Fitting a minibinder to ATP synthase subunit delta

How can a small protein cover a surface that mixes oily side chains, charged groups and exposed backbone? Burying nonpolar atoms is generally favorable, but a polar group that loses its water needs a new partner. That is the problem at this site on ATP synthase subunit delta from Nitratidesulfovibrio vulgaris.

Target sequence: MTGNIVARRYARALFALGAKSGVGELDKLGSDLAALAGALDAAPELGRIFRNPIITAGEKRNVILKLVEKYGVSATVRNFCLLLADKGRLDCLSDIQAFYGVLLDAEKGVIRGELMTAVELAEAKRAQVKAALEQQAGRKLELTFSVNKDILGGVVLKVGDRVLDASLRAQLGILKDNIKRGE

Starting binder, with 67 residues and three helices: NPPDFSPNSPIYQRLKALVDRFEELEESGDEAGISRLLLANRRFIRESMRFLEGPDYDVAAAVDEAQ

Computed backbone of the complex, before any changes:
Amino acid sequence: MTGNIVARRYARALFALGAKSGVGELDKLGSDLAALAGALDAAPELGRIFRNPIITAGEKRNVILKLVEKYGVSATVRNFCLLLADKGRLDCLSDIQAFYGVLLDAEKGVIRGELMTAVELAEAKRAQVKAALEQQAGRKLELTFSVNKDILGGVVLKVGDRVLDASLRAQLGILKDNIKRGE
Amino acid sequence: NPPDFSPNSPIYQRLKALVDRFEELEESGDEAGISRLLLANRRFIRESMRFLEGPDYDVAAAVDEAQ
């Protein structure tokens, strides 16, 4: 959630527009943004096009229209993207989507987190972990699962700016502190 | 049967030896040695944590069973 004040302003403007129609419209606009941002992430050449000042606003407009048609996004997001093209801000689209997601999570009362494990978890185990964390937190969680072989075993959970380190190394550290406390 | 954590018990002595070795490896910066130690003792570490944390814990236990 760093440094792009312009992206935050665009995200707030789109969010305010969708909020007039309710949570269902907010979700739809978010899904449309996510589809377009995902396309940019999958195709780095598109990001290079939108950052290139030699490429005209009209040319960038034509490129984003192709993506809008491909993913079938709503007229609201289509018009929003054309505004970004005209203002030379299509390079901010991924940041706009990310901040819009933060606004949407706050509106819906959803806690978002990342769970890192040493090996990939099967789908059933992911569901078990999510359910256990939701029961412990008392809130709905949206978890992203990732693999980091360097933690060796156990888990690391990041929620907002908090980190819950339950790796094998952290567990042994807790055992060490308990022994030292009793000495 | 829960482990006996009396200071002279074999289980306490094993835990203390494990912790002492971990501290040695940390002080020397031997990250590969730490990795080997943790993996070789992962079940013992987990079982020891269960008796310290009690039954209310939960996140780590659920994930550990997944691995």

All structures and binding outcomes here come from computer prediction, with nothing measured at the bench. Each round edits the working design, meaning the best one so far. Residues numbered above 100 belong to the target, and all others named belong to the binder.

At the start, binder helix 1 lies against the target's Leu172, Leu175 and Ile179. Helix 2 runs from Leu152 along the target helix bearing Leu168 and Gln171, and helix 3 reaches Lys125 and Val129.

Round 1. What does A66L do at the end of helix 3?

Result: Predicted affinity is essentially unchanged, and the starting design stays. Leucine keeps alanine's contact with Lys125 and adds Val129, but the extra nonpolar contact brings no evident benefit.

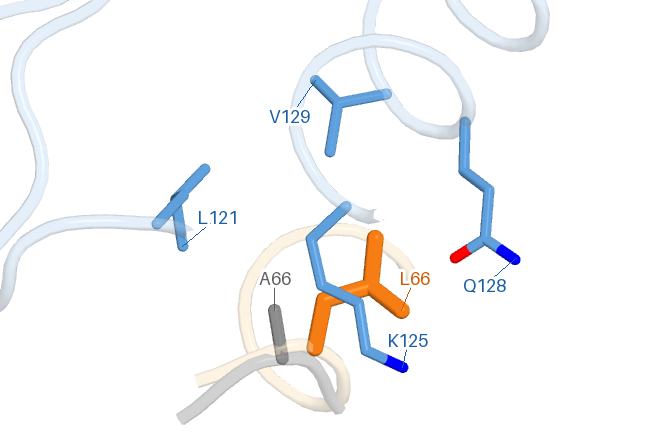
A66L beside target Lys125, Gln128 and Val129, with the old side chain gray, the new one orange and target residues blue. Each close-up shows one of several predicted models, with close polar atoms joined by dashes; the text follows the consensus of the predictions, so the two can differ.

Round 2. What happens with V59S and D64E, both in helix 3?

Result: The pair is predicted to weaken binding and is dropped. Beforehand, Val59 has no consistent target contact and Asp64 only grazes Gly154. The edited binder cannot be placed reliably, so contacts do not explain the loss.

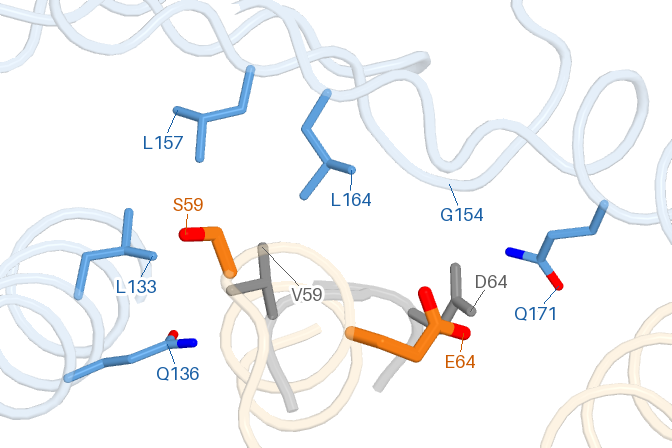
V59S and D64E with target Leu133, Gln136, Gly154 and Gln171.

Round 3. How do S35M in helix 2 and Q67S at the binder's tail fare?

Result: Predicted affinity decreases, so neither is kept. Ser35 originally rests against Leu152, while Gln67 brushes Val119 and Gly153. The variant's position on the target is uncertain, and neither edit can be singled out.

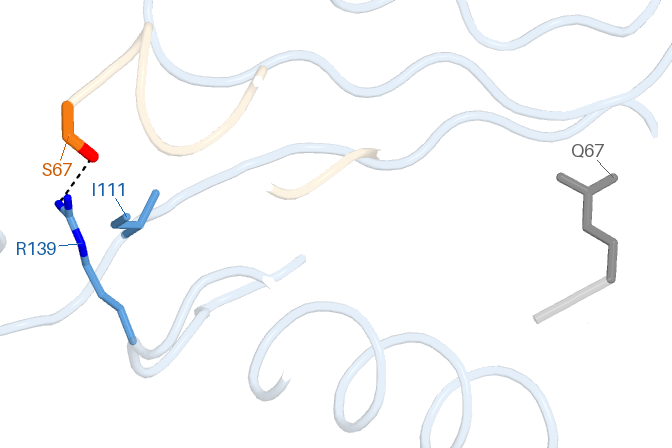
Q67S with target Ile111 and Arg139, the old binder overlaid on the new pose.

Round 4. What comes of I34L and L38Y in helix 2?

Result: The variant is predicted to bind more tightly and becomes the working design. Residue 34 moves from Arg169 to Leu152. Leu38 lay against Leu168, Arg169 and Leu172, whereas Tyr38 keeps Leu168, reaches Gly153 and Gly154, and hydrogen-bonds to Gln171. Glycines leave backbone open to a flat ring, which may suit tyrosine, though this round cannot separate the two edits.

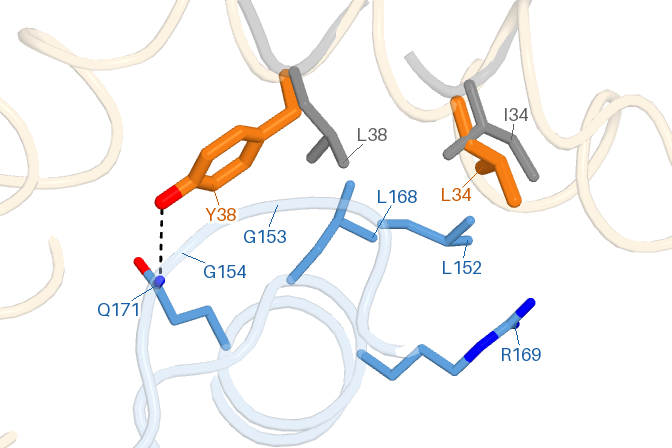
I34L and L38Y with target Leu152, Gly153, Leu168 and Gln171, the old binder overlaid on the new pose.

Round 5. What does S35R do in the same helix?

Result: Predicted affinity increases greatly, and Arg35 is carried forward. In the working design, Ser35 already hydrogen-bonds to the Leu152 backbone. Arginine keeps that bond and also lies against the leucine, so its long carbon stem probably adds useful burial. Helix 3 gains contacts too, Val59 with Val155 and Val63 with Thr117.

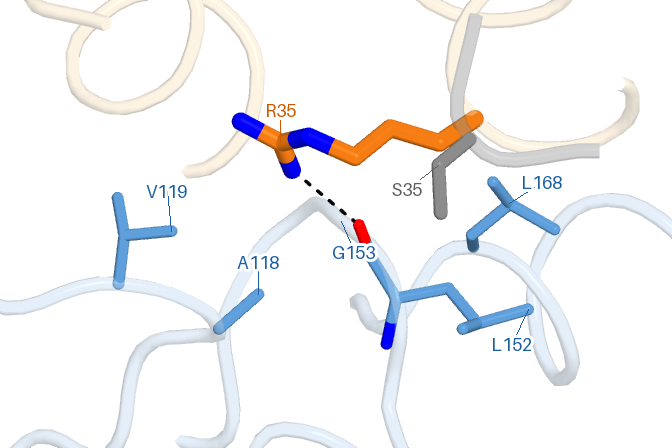
S35R with target Leu152, Gly153 and Leu168.

Round 6. What if Y38L is combined with A66L?

Result: This design is predicted to bind far more weakly and is set aside. Leu38 returns to Arg169 and Leu172, giving up Gly153 and the hydrogen bond to Gln171. The binder shifts, taking residue 66 from Lys125 to Val159, Arg162 and Leu164. Tyrosine may help fix the binder's orientation.

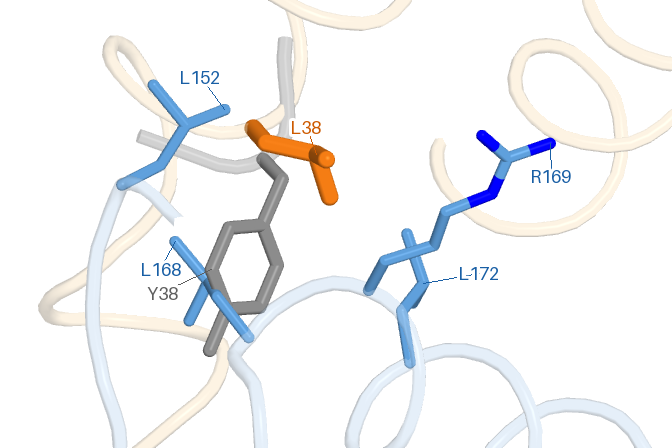
Y38L with target Leu152, Leu168, Arg169 and Leu172, the old binder overlaid on the new pose.

Round 7. How does A66L alone affect the current working design?

Result: It is predicted to bind worse, so Ala66 stays. Leu66 leans on Gln128 and makes a backbone hydrogen bond to Lys125, alanine's former partner, while Tyr57 loses Gln171 and Ile174. The decline is smaller than in round 6, suggesting that removing Tyr38 adds to the damage there.

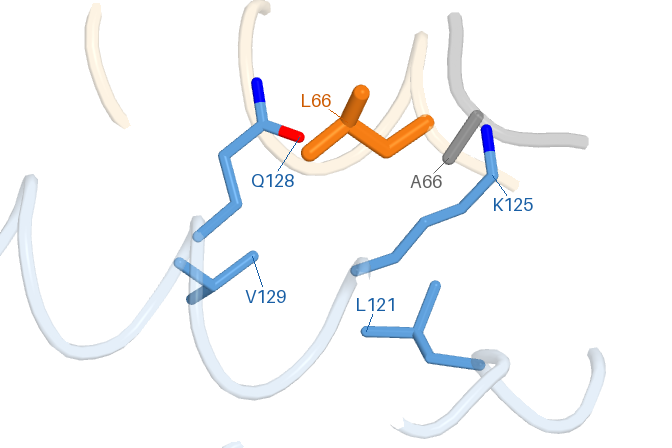
A66L with target Leu121, Lys125, Gln128 and Val129.

Round 8. What follows from L52N in helix 2 and P55N in helix 3?

Result: Predicted affinity decreases sharply, and both are discarded. Local contacts hardly change: residue 52 still meets Asn178, and residue 55 still skims Gln136. Farther off, Lys16 loses Ile179 and Glu183. Lost nonpolar bulk or altered geometry between the binder helices could be responsible, but the contacts do not settle it.

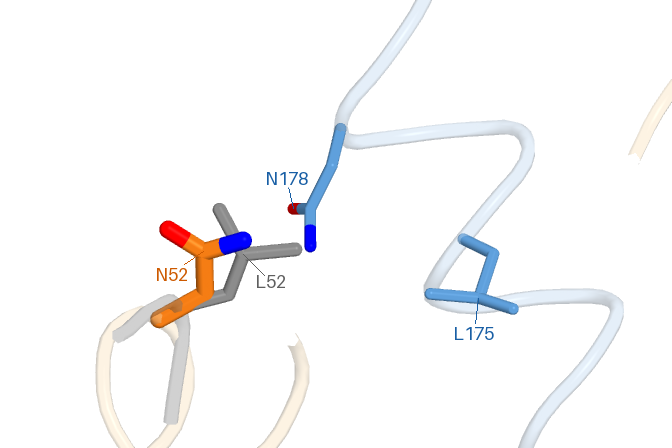
L52N with target Leu175 and Asn178.

Round 9. What about F5H in the binder's opening loop, together with R35M?

Result: The edits are predicted to weaken binding and are not kept. Phe5 only brushed Asn178, while His5 hydrogen-bonds to the Gly182 backbone. Met35 touches Leu152 and Leu168 but lacks arginine's hydrogen bond to the target backbone. That lost bond is a plausible cause, although F5H is not tested separately.

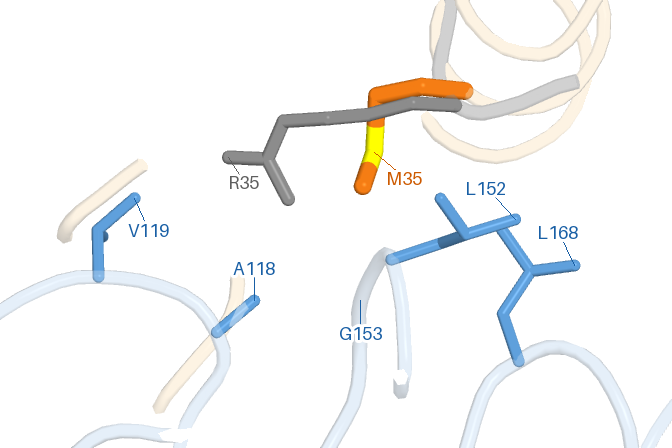
R35M with target Leu152, Gly153 and Leu168.

Round 10. How does helix 2 respond to L34S and M49F?

Result: The variant is predicted to bind much worse, leaving the working design as it is. Leu34 had covered Leu152, and Met49 had fitted among Gln171, Ile174 and Leu175. No dependable arrangement emerges for the replacements. Serine may be too small, or phenylalanine too rigid for the space methionine fills.

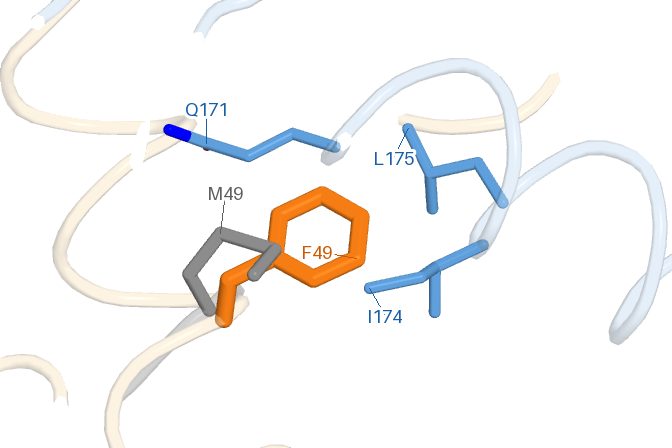
M49F with target Gln171, Ile174 and Leu175.

Round 11. What does V59S do on its own?

Result: Predicted affinity decreases steeply, so Val59 remains. By now valine sits against Leu133 and Val155, whereas serine makes only glancing contact with Leu133, Gln136 and Leu164. A small hydroxyl-bearing side chain probably covers this oily patch poorly.

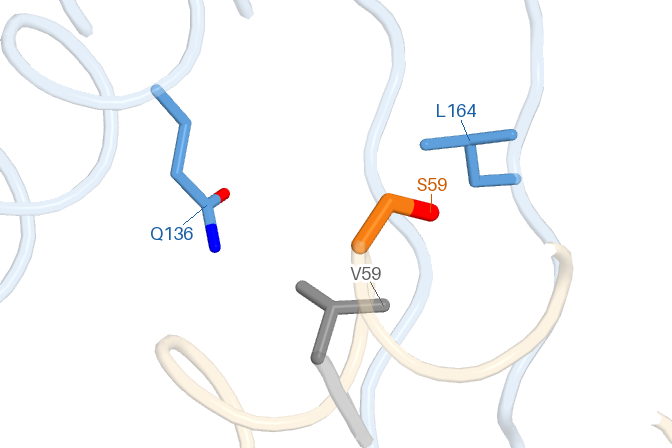
V59S with target Gln136 and Leu164, the old binder overlaid on the new pose.

Round 12. What is the effect of K16N in helix 1?

Result: Predicted binding holds about level, and the edit is not adopted. Asparagine preserves the contact with Ile179 but loses lysine's salt bridge to Glu183. That charge pair seems to contribute little, as is common when water competes for both partners.

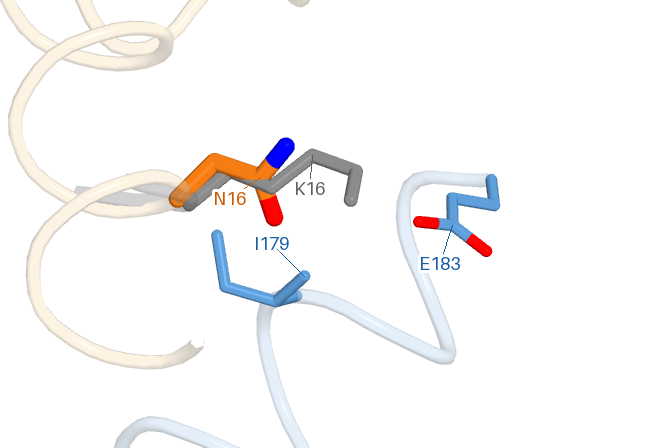
K16N with target Ile179 and Glu183.

Round 13. What happens when Y12E in helix 1 accompanies Y57I in helix 3?

Result: Together they are predicted to weaken binding greatly, and both tyrosines stay. Tyr12 had touched Ile179 and hydrogen-bonded to its backbone, but Glu12 finds no lasting partner. Tyr57 had spanned Leu164, Ala166, Gln171 and Ile174, of which Ile57 retains only Leu164. Losing either ring could account for the decline.

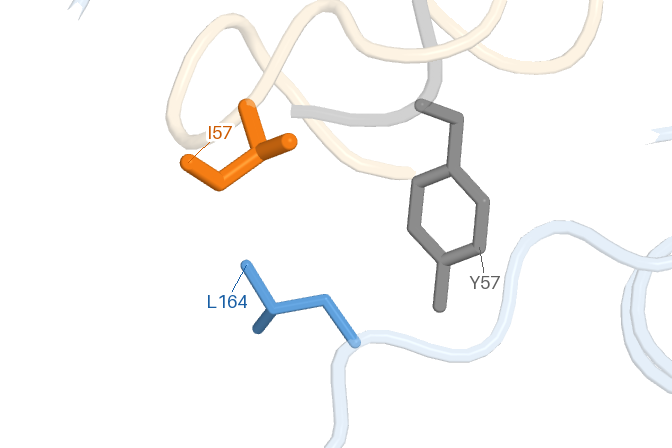
Y57I with target Leu164, the old binder overlaid on the new pose.

Round 14. How do Y38L and E53F fare in helix 2?

Result: The binder is predicted to bind far more weakly, and the pair is dropped. Phe53 touches Ile174, as glutamate did. Leu38 again trades Gly153 and the Gln171 hydrogen bond for Arg169 and Leu172, and again the binder moves. The resemblance to round 6 points toward Y38L, without isolating it.

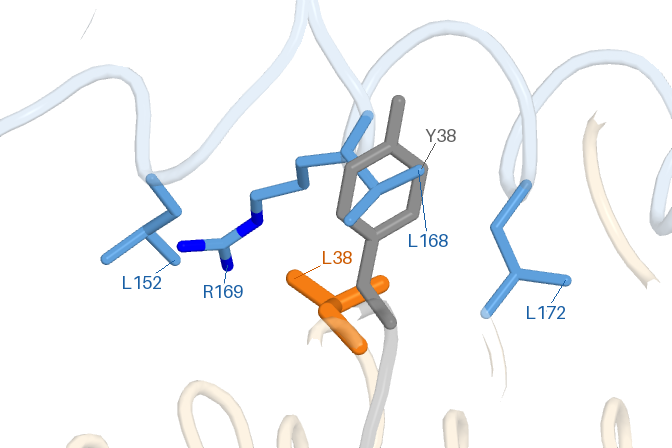
Y38L with target Leu168, Arg169 and Leu172, the old binder overlaid on the new pose.

Round 15. What does Y57N do by itself?

Result: Predicted affinity decreases by a wide margin, so Tyr57 is retained. Asn57 hydrogen-bonds to Gln136 but leaves the patch formed by Leu164, Ala166, Gln171 and Ile174, and the binder settles differently. A new polar link apparently cannot replace the ring's broad coverage.

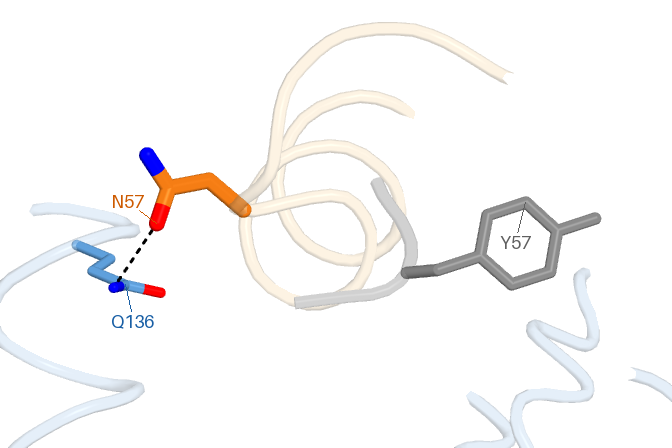
Y57N with target Gln136, the old binder overlaid on the new pose.

Round 16. What comes of pairing L52Y with A66L?

Result: The pair is predicted to strengthen binding, and both enter the working design. Tyr52 keeps leucine's contact with Asn178 and adds Leu175, while Leu66 adds Gln128 to Lys125. Since A66L alone lowers predicted affinity on this same background, the gain probably comes from the larger ring at 52, alone or in concert with Leu66. Tyr12 loses its bond to the Ile179 backbone, so that bond appears dispensable.

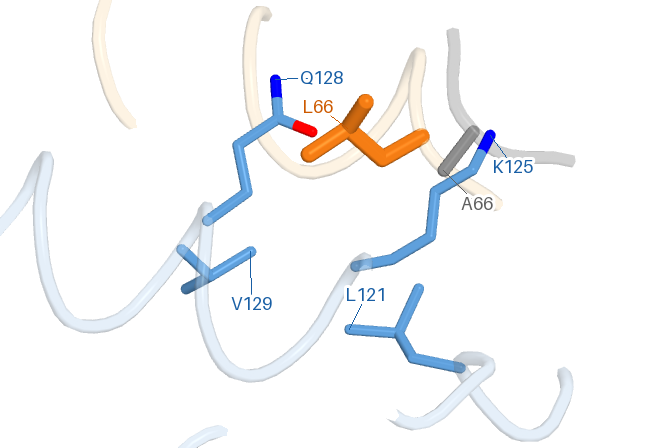
A66L with target Leu121, Lys125, Gln128 and Val129.

Round 17. What does Q67V do at the binder's tail?

Result: The variant is predicted to bind worse, and Gln67 stays. Glutamine now nestles against Thr117 and Val119 and hydrogen-bonds to the backbones of Ala118, Val119 and Gly154. Valine holds no stable contact, probably because its short side chain has no amide to pair with these loops.

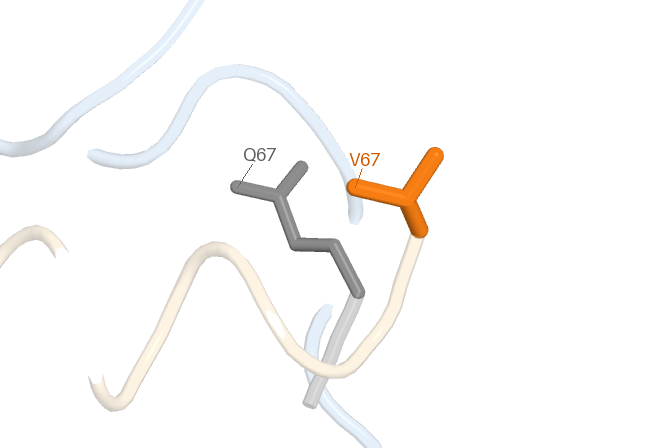
Q67V, with no target residue near enough to be drawn.

The best design overall comes from round 16. It carries I34L, S35R, L38Y, L52Y and A66L, and is predicted to bind far more tightly than the start.

Final sequence: NPPDFSPNSPIYQRLKALVDRFEELEESGDEAGLRRLYLANRRFIRESMRFYEGPDYDVAAAVDELQ

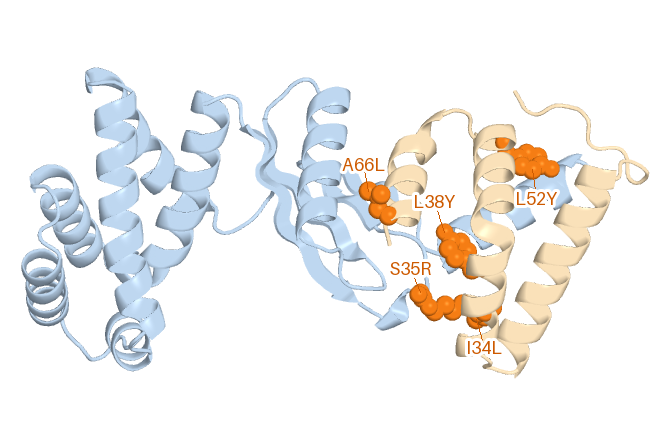
The final complex, with the target pale blue, the binder pale orange and side chains that differ from the start as orange spheres.

What does this target want from a binder? At its Leu152 to Gly154 loop, the predictions favor side chains that both cover surface and form hydrogen bonds: Arg35 at Leu152, Tyr38 between the glycines and Gln171, and Gln67 reaching across to the Ala118 and Val119 backbone. Elsewhere they favor broad or nonpolar coverage, with Tyr57 over Leu164, Ala166 and Ile174, nonpolar Val59 in helix 3, and probably Tyr52 against Leu175 and Asn178. Tyr12, Leu34 and Met49 also line the interface, but are only tested in pairs.

The predictions argue against small polar residues at 57 and 59 and valine at 67. Paired edits also cast doubt on leucine at 38 and methionine at 35. The Lys16 salt bridge appears optional, and leucine at 66 offers no predicted gain by itself.